How does an antibody get a grip on a surface where oily side chains sit among charges and bare stretches of backbone? It has to cover the nonpolar parts without stranding the polar groups beside them. That is the problem posed by this site on HndB, a subunit of a bacterial NADP-reducing hydrogenase. All structures and outcomes here are computed rather than measured, and real binding may differ.

The target sequence is: MGKIKSLEELMKIKENTLKNVKMREEGKRGRIIVAMGTCGIAAGAKDTLKAIVETLSELNIDDISVVQSGCMGLCEVEPTIKVELDGEVPVIYGHVTPENAKRIIKSHIVAGEQVGELIVKRGEE

The starting antibody Fv is: VH: QVQLVQSGAEVKKPGASVKVSCKASGYISKTDLIHWVRQAPGQGLEWMGYIVPGLGIIKYNEKFKGKATMTSDTSASTAYMELSSLRSDDTAVYYCARSGYHRMKLDYWGQGTTVTVSS VL: DIVMTQSPSTLSASVGDRVTITCKASQSIRRFLAWYQQKPGKAPKLLISDASKLQSGVPSRFSGSGSGTEFTLTISSLQPDDFATYFCQQYSTTTLTFGQGTKLEIK

Folding the sequences together gives this model.
Amino acid sequence: MGKIKSLEELMKIKENTLKNVKMREEGKRGRIIVAMGTCGIAAGAKDTLKAIVETLSELNIDDISVVQSGCMGLCEVEPTIKVELDGEVPVIYGHVTPENAKRIIKSHIVAGEQVGELIVKRGEE
Amino acid sequence: QVQLVQSGAEVKKPGASVKVSCKASGYISKTDLIHWVRQAPGQGLEWMGYIVPGLGIIKYNEKFKGKATMTSDTSASTAYMELSSLRSDDTAVYYCARSGYHRMKLDYWGQGTTVTVSS
Amino acid sequence: DIVMTQSPSTLSASVGDRVTITCKASQSIRRFLAWYQQKPGKAPKLLISDASKLQSGVPSRFSGSGSGTEFTLTISSLQPDDFATYFCQQYSTTTLTFGQGTKLEIK
Repeated sequence: MGKIKSLEELMKIKENTLKNVKMREEGKRGRIIVAMGTCGIAAGAKDTLKAIVETLSELNIDDISVVQSGCMGLCEVEPTIKVELDGEVPVIYGHVTPENAKRIIKSHIVAGEQVGELIVKRGEE
Repeated sequence: QVQLVQSGAEVKKPGASVKVSCKASGYISKTDLIHWVRQAPGQGLEWMGYIVPGLGIIKYNEKFKGKATMTSDTSASTAYMELSSLRSDDTAVYYCARSGYHRMKLDYWGQGTTVTVSS
Repeated sequence: DIVMTQSPSTLSASVGDRVTITCKASQSIRRFLAWYQQKPGKAPKLLISDASKLQSGVPSRFSGSGSGTEFTLTISSLQPDDFATYFCQQYSTTTLTFGQGTKLEIK
């Protein structure tokens, strides 16, 4: 049990270190990944994506990339986004309306405080 | 580069209030944070809280809730901290300091404002 | 709150000495630690961020190391300008905390 936990911890540390190096090399400190599968689009993910891009632009935040992905397997809580920041465990938010996207950016990206009531998953890549 | 210039020293009696200003010059982003840090005579540094002037987000260290009130005037590029109901143990140097968003290391500091509370 | 404990509280040393100041966190703060230098009557100055990243203009005789809960600041060959008080500060959370400080004095 302890050995298995230690190996998992070492591998997780190695993975996180590699991600962080890649982000620094590209001049980014994080990413917002918007789930744009069929379920996400039907739930309004295009509006969510637009709100994220507009909010980052309004705030002159240029070191967070916005990427699209397929389904994250969380259709009942879509629109979903994944927030990856250098030095943090990734977080998936659900029910991310345009208003909730603005909240997440201002609170989590700017002030460093996760929006706990919108989190649906932690620790996923 | 960023410069933070604070208002001058203040001498107050117990029970009074004081409002310290911190004017930023140079490039300041809407997402920059202004922190307040106090240092009592011969003591270390104590974080009091921050304000995000461009967004109106404020966080207080719980120790200073009710004692300190942080505000800003974005048109003047100035942050303020008001201390109420002053006591002699509020005597300290009060610094403002800037950080970028999220990871809050304090890379630019004001010169400090000495507040002396004496009867 | 994350408690930051520095040691020693006071350190006497001579010009040319190698000195080490230690900072311990009450819980893991990963690499999110900064070191500041403060001279009497002056504001603190950021020396090191992310445990080991030297700020622009800071002499290379300053170095930082550590991660998790234990961190060190090292000055490899002490200069007259280095006699000051040094503080560590964690920014792993948005409730920032400082160590109590280490006063570096001339012997």

HC and LC mark the antibody's heavy and light chains, each numbered sequentially. Every round compares a mutation with the parent, meaning the best design so far.

Should the HC His102→Phe variant bind worse than the parent? Yes, it is predicted to. This CDR-H3 mutation keeps a ring but removes the nitrogens that let it form hydrogen bonds. Neither the starting design nor the variant can be placed reliably on the target, so no contact explains the decline. Histidine stays.

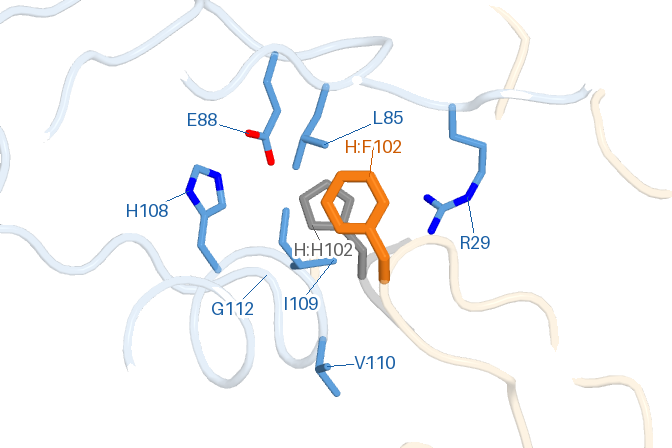
HC His102→Phe, with the old side chain in gray, the new one in orange, and target residues including Arg29, Leu85, Glu88 and Val110 in blue. Dashes in these pictures mark polar contacts in a single prediction; only those that persist from model to model count as bonds in the text.

Does LC Thr94→Leu sacrifice binding strength? Yes, predicted strength falls. In CDR-L3, a small side chain bearing a hydroxyl gives way to a larger, purely nonpolar one. The hydroxyl may matter, but with both complexes uncertain, that is a guess. Threonine is kept.

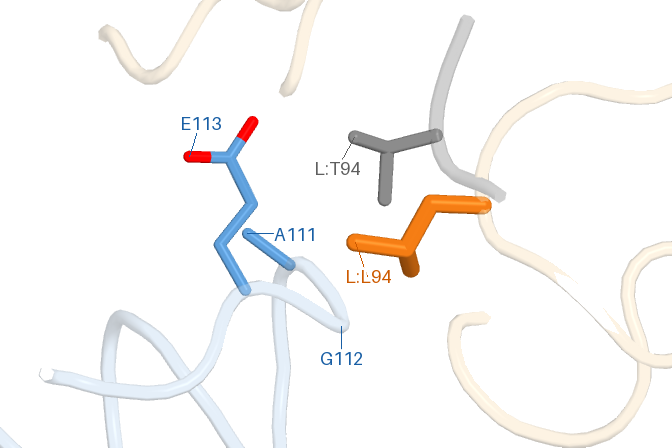
LC Thr94→Leu beside target Ala111, Gly112 and Glu113.

If we introduce HC Tyr50→Ile, should we expect the binder to improve? No, expect a decline. This CDR-H2 position loses both its aromatic ring and its hydroxyl. Without a dependable structure for either design, we cannot say which loss counts, and the parent is unchanged.

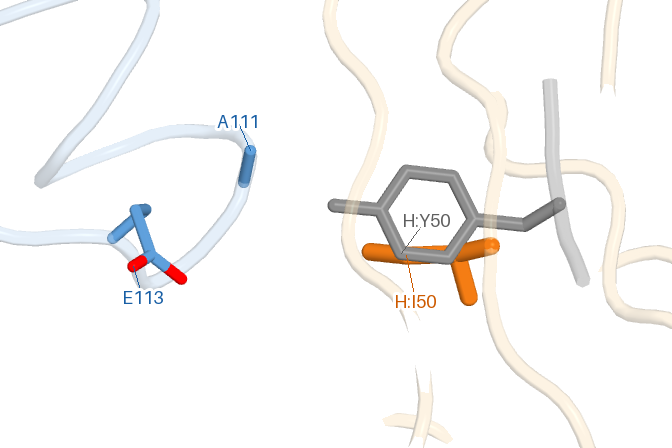
HC Tyr50→Ile near target Ala111 and Glu113.

Is binding impaired by HC Tyr101→Phe? Yes, in the prediction it is, so tyrosine remains. Only a hydroxyl is removed from this CDR-H3 residue, which suggests that the group is useful. Both complexes are too uncertain to identify a partner for it.

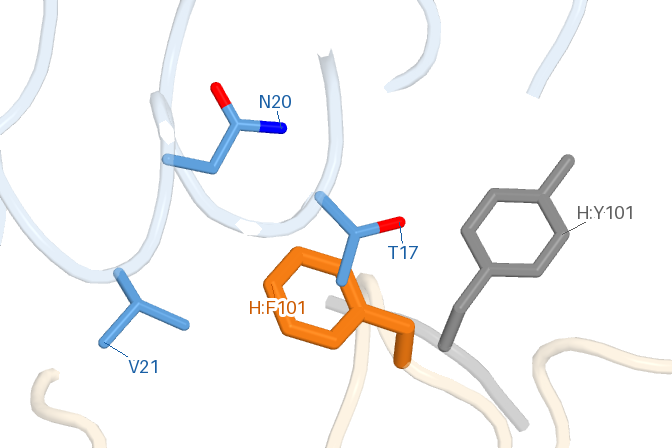
HC Tyr101→Phe, with the parent laid onto the variant's pose, near target Thr17, Asn20 and Val21.

Would LC Arg31→His leave us with a weaker binder than the parent? Yes, weaker binding is expected. A long, positive side chain in CDR-L1 becomes a shorter, mostly neutral ring. Neither design settles into a clear binding mode, and the mutation is dropped.

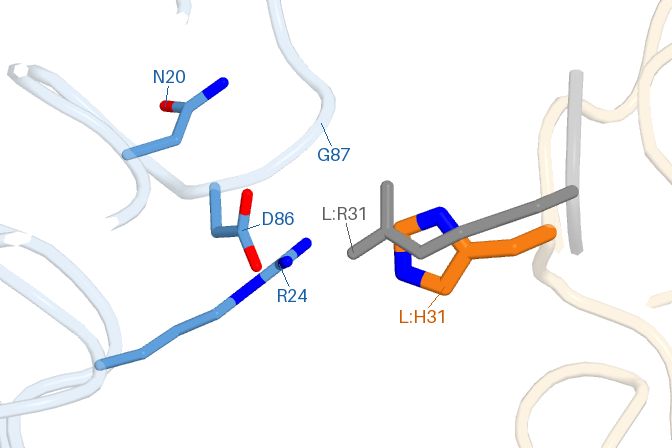
LC Arg31→His with target Asn20, Arg24, Asp86 and Gly87.

Does LC Arg31→Gln cost binding strength? Yes, computed binding weakens. Glutamine is polar and flexible but uncharged. Since histidine also fares worse, arginine's charge or reach may be helping, though there are again no trustworthy contacts to check. Arginine stays.

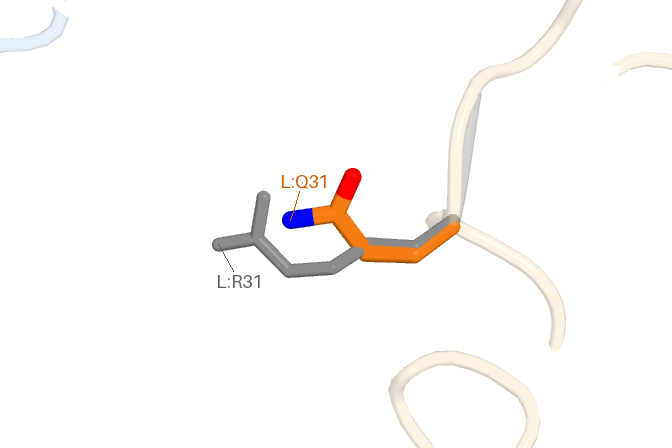
LC Arg31→Gln, with the parent laid onto the variant's pose and no target residue close enough to draw.

If we make LC Arg30→Lys, should the binder improve? Yes, a large improvement is expected. Where the parent's placement is uncertain, the variant takes up a well-defined position, with this CDR-L1 lysine donating a hydrogen bond to the backbone of target Gly87. The charge is unchanged, so a plausible reading is that arginine's broad guanidinium tip fits poorly beside this target loop. The variant becomes the parent.

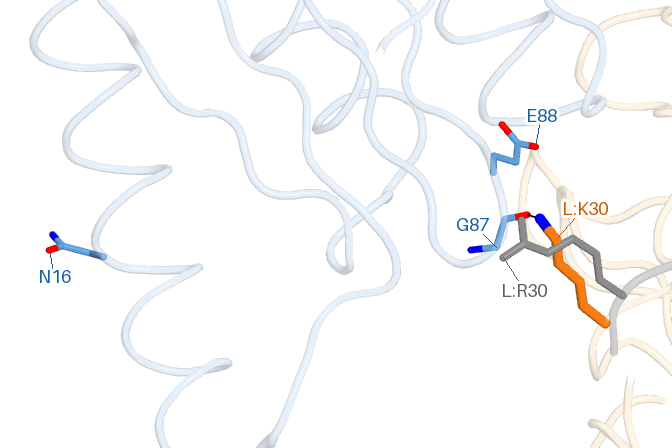
LC Arg30→Lys with target Asn16, Gly87 and Glu88.

Does binding suffer with HC Lys30→Asn? Yes, it is predicted to suffer badly. In the parent, this CDR-H1 lysine rests against target Leu59, while with asparagine the whole complex becomes uncertain. Lysine's charge sits at the end of a long hydrocarbon stem, and short, polar asparagine probably cannot offer leucine the same surface. Lysine is retained.

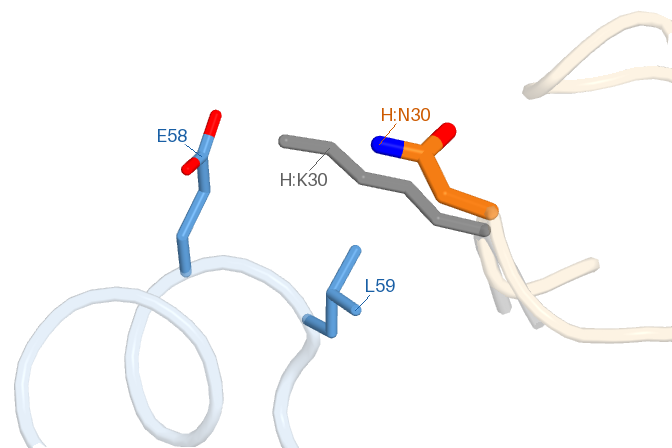
HC Lys30→Asn, with the variant laid onto the parent's pose, beside target Glu58 and Leu59.

Should HC Thr31→Glu bind less well than the parent? Yes, far less well by prediction. This CDR-H1 threonine nestles against target Ile61 and Val110, whereas the glutamate variant has no reliable placement. The likely problem is the cost of pulling a carboxylate out of water and setting it against nonpolar side chains. Threonine stays.

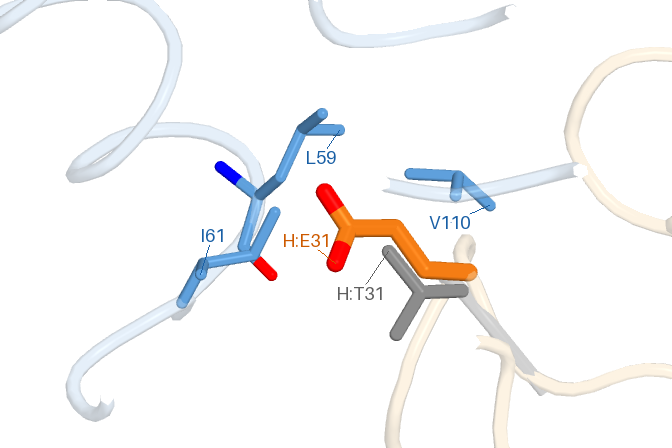
HC Thr31→Glu, with the variant laid onto the parent's pose, near target Leu59, Ile61 and Val110.

Does LC Lys30→Leu give up binding strength? No, predicted strength improves. Lysine's hydrogen bond to the backbone of target Gly87 disappears, and leucine lies against that same glycine instead. Having no side chain, glycine leaves its backbone open to close packing. The order of leucine over lysine over arginine suggests that a compact nonpolar surface suits this spot better than a long, charged arm. Leucine is carried forward.

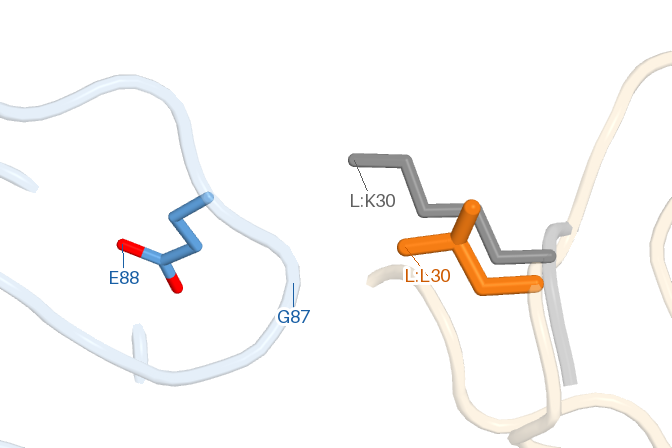
LC Lys30→Leu beside target Gly87 and Glu88.

If we introduce HC His102→Tyr, can we expect a better binder? No, expect a steep decline. Histidine touches target Arg29 and Leu85, hydrogen-bonds to Glu88, and shares a backbone-to-backbone hydrogen bond with Val110. Tyrosine keeps all of this and adds contact with target Gly112.

Elsewhere, however, HC Arg103 loses its salt bridge to target Glu88 and ends up near the like charge of target Arg29, while LC Arg31 comes against target Arg24. The larger ring seems to upset the surrounding charge pairing, which may outweigh the extra contact. Histidine is kept.

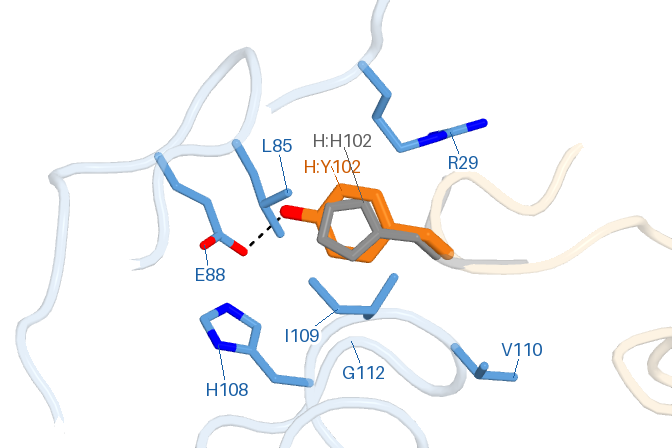
HC His102→Tyr among target Arg29, Leu85, Glu88, Val110 and Gly112.

Is binding weakened by LC Phe32→Ser? Yes, modelled binding is much weaker. This CDR-L1 ring covers target Gly87 in the parent, and with serine the antibody can no longer be positioned with confidence. A small polar side chain presumably cannot replace a broad face laid against the backbone, so phenylalanine remains.

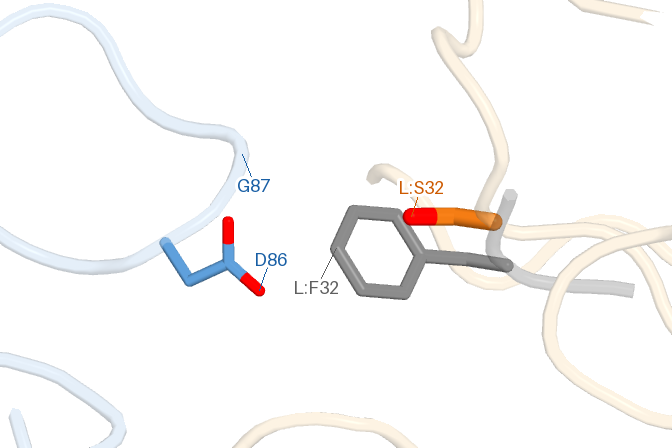
LC Phe32→Ser next to target Asp86 and Gly87.

Should the HC Val52→Ile variant bind worse than the parent? No, it is predicted to bind better. In CDR-H2, valine only grazes target Val110, while isoleucine, one carbon larger, sits against target Ala111. HC Tyr50 loses its hydrogen bond to the backbone of that alanine, but the closer nonpolar fit appears to more than compensate. This variant becomes the parent.

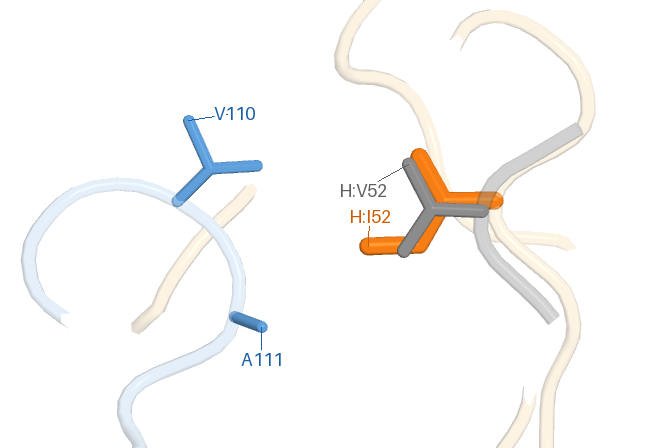
HC Val52→Ile beside target Val110 and Ala111.

Does HC Leu55→Glu sacrifice binding strength? Yes, the predicted loss is large. This CDR-H2 leucine leans on target Lys106 and Val110, and its replacement leaves the binding mode unresolved. Glutamate could in principle pair with the lysine, but the result suggests that nonpolar contact matters more here. Leucine stays.

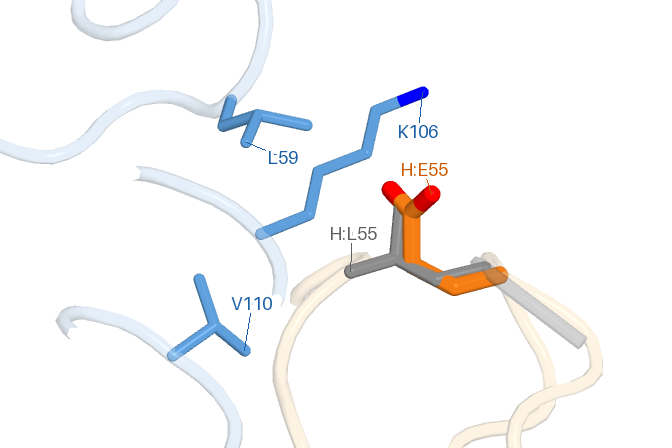
HC Leu55→Glu, with the variant laid onto the parent's pose, near target Leu59, Lys106 and Val110.

The best design overall carries LC Arg30→Leu/HC Val52→Ile. It is predicted to bind far better than the start, with a confidently modelled interface.

Its sequence is: VH: QVQLVQSGAEVKKPGASVKVSCKASGYISKTDLIHWVRQAPGQGLEWMGYIIPGLGIIKYNEKFKGKATMTSDTSASTAYMELSSLRSDDTAVYYCARSGYHRMKLDYWGQGTTVTVSS VL: DIVMTQSPSTLSASVGDRVTITCKASQSILRFLAWYQQKPGKAPKLLISDASKLQSGVPSRFSGSGSGTEFTLTISSLQPDDFATYFCQQYSTTTLTFGQGTKLEIK

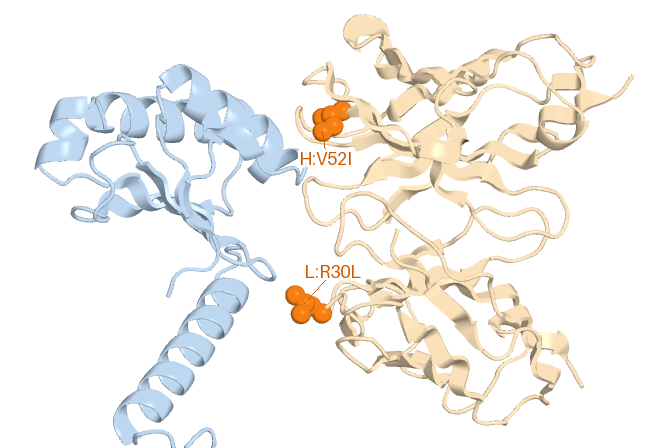
The whole final complex, with the target in pale blue, the antibody in pale orange, and the side chains of LC Leu30 and HC Ile52 as orange spheres.

So what does HndB want from a binder? Along its helices, the predictions favor side chains that offer hydrocarbon surface. HC Lys30 and Thr31 meet target Leu59, HC Thr31 and Leu55 cover target Val110, HC Leu55 and Ile57 lie against target Lys106, and HC Ile52 and Met104 meet target Ala111. The target loop at Gly87 likewise appears to prefer nonpolar cover, supplied by LC Leu30 and Phe32.

Around the charged loop residues, the predictions favor well-placed polar groups. HC Tyr101 hydrogen-bonds to target Asp63 while touching Ile61 and Val110, and HC His102 hydrogen-bonds to target Arg29, Glu88 and the backbone of Val110. HC Arg103 pairs with target Glu88 and reaches the backbone of Asp86. Target Glu113 takes a salt bridge from HC Lys59 and a hydrogen bond from LC Thr94. LC Arg31 is preferred to histidine or glutamine in the starting design, which its final position near the like charge of target Arg24 does not explain.

The predictions argue against glutamate facing the nonpolar patch around target Val110, against shrinking HC Lys30, HC Tyr50 or LC Phe32, and against long, charged side chains at LC position 30. They also favor keeping the hydroxyls of HC Tyr101 and LC Thr94, and a small, polar ring at HC position 102.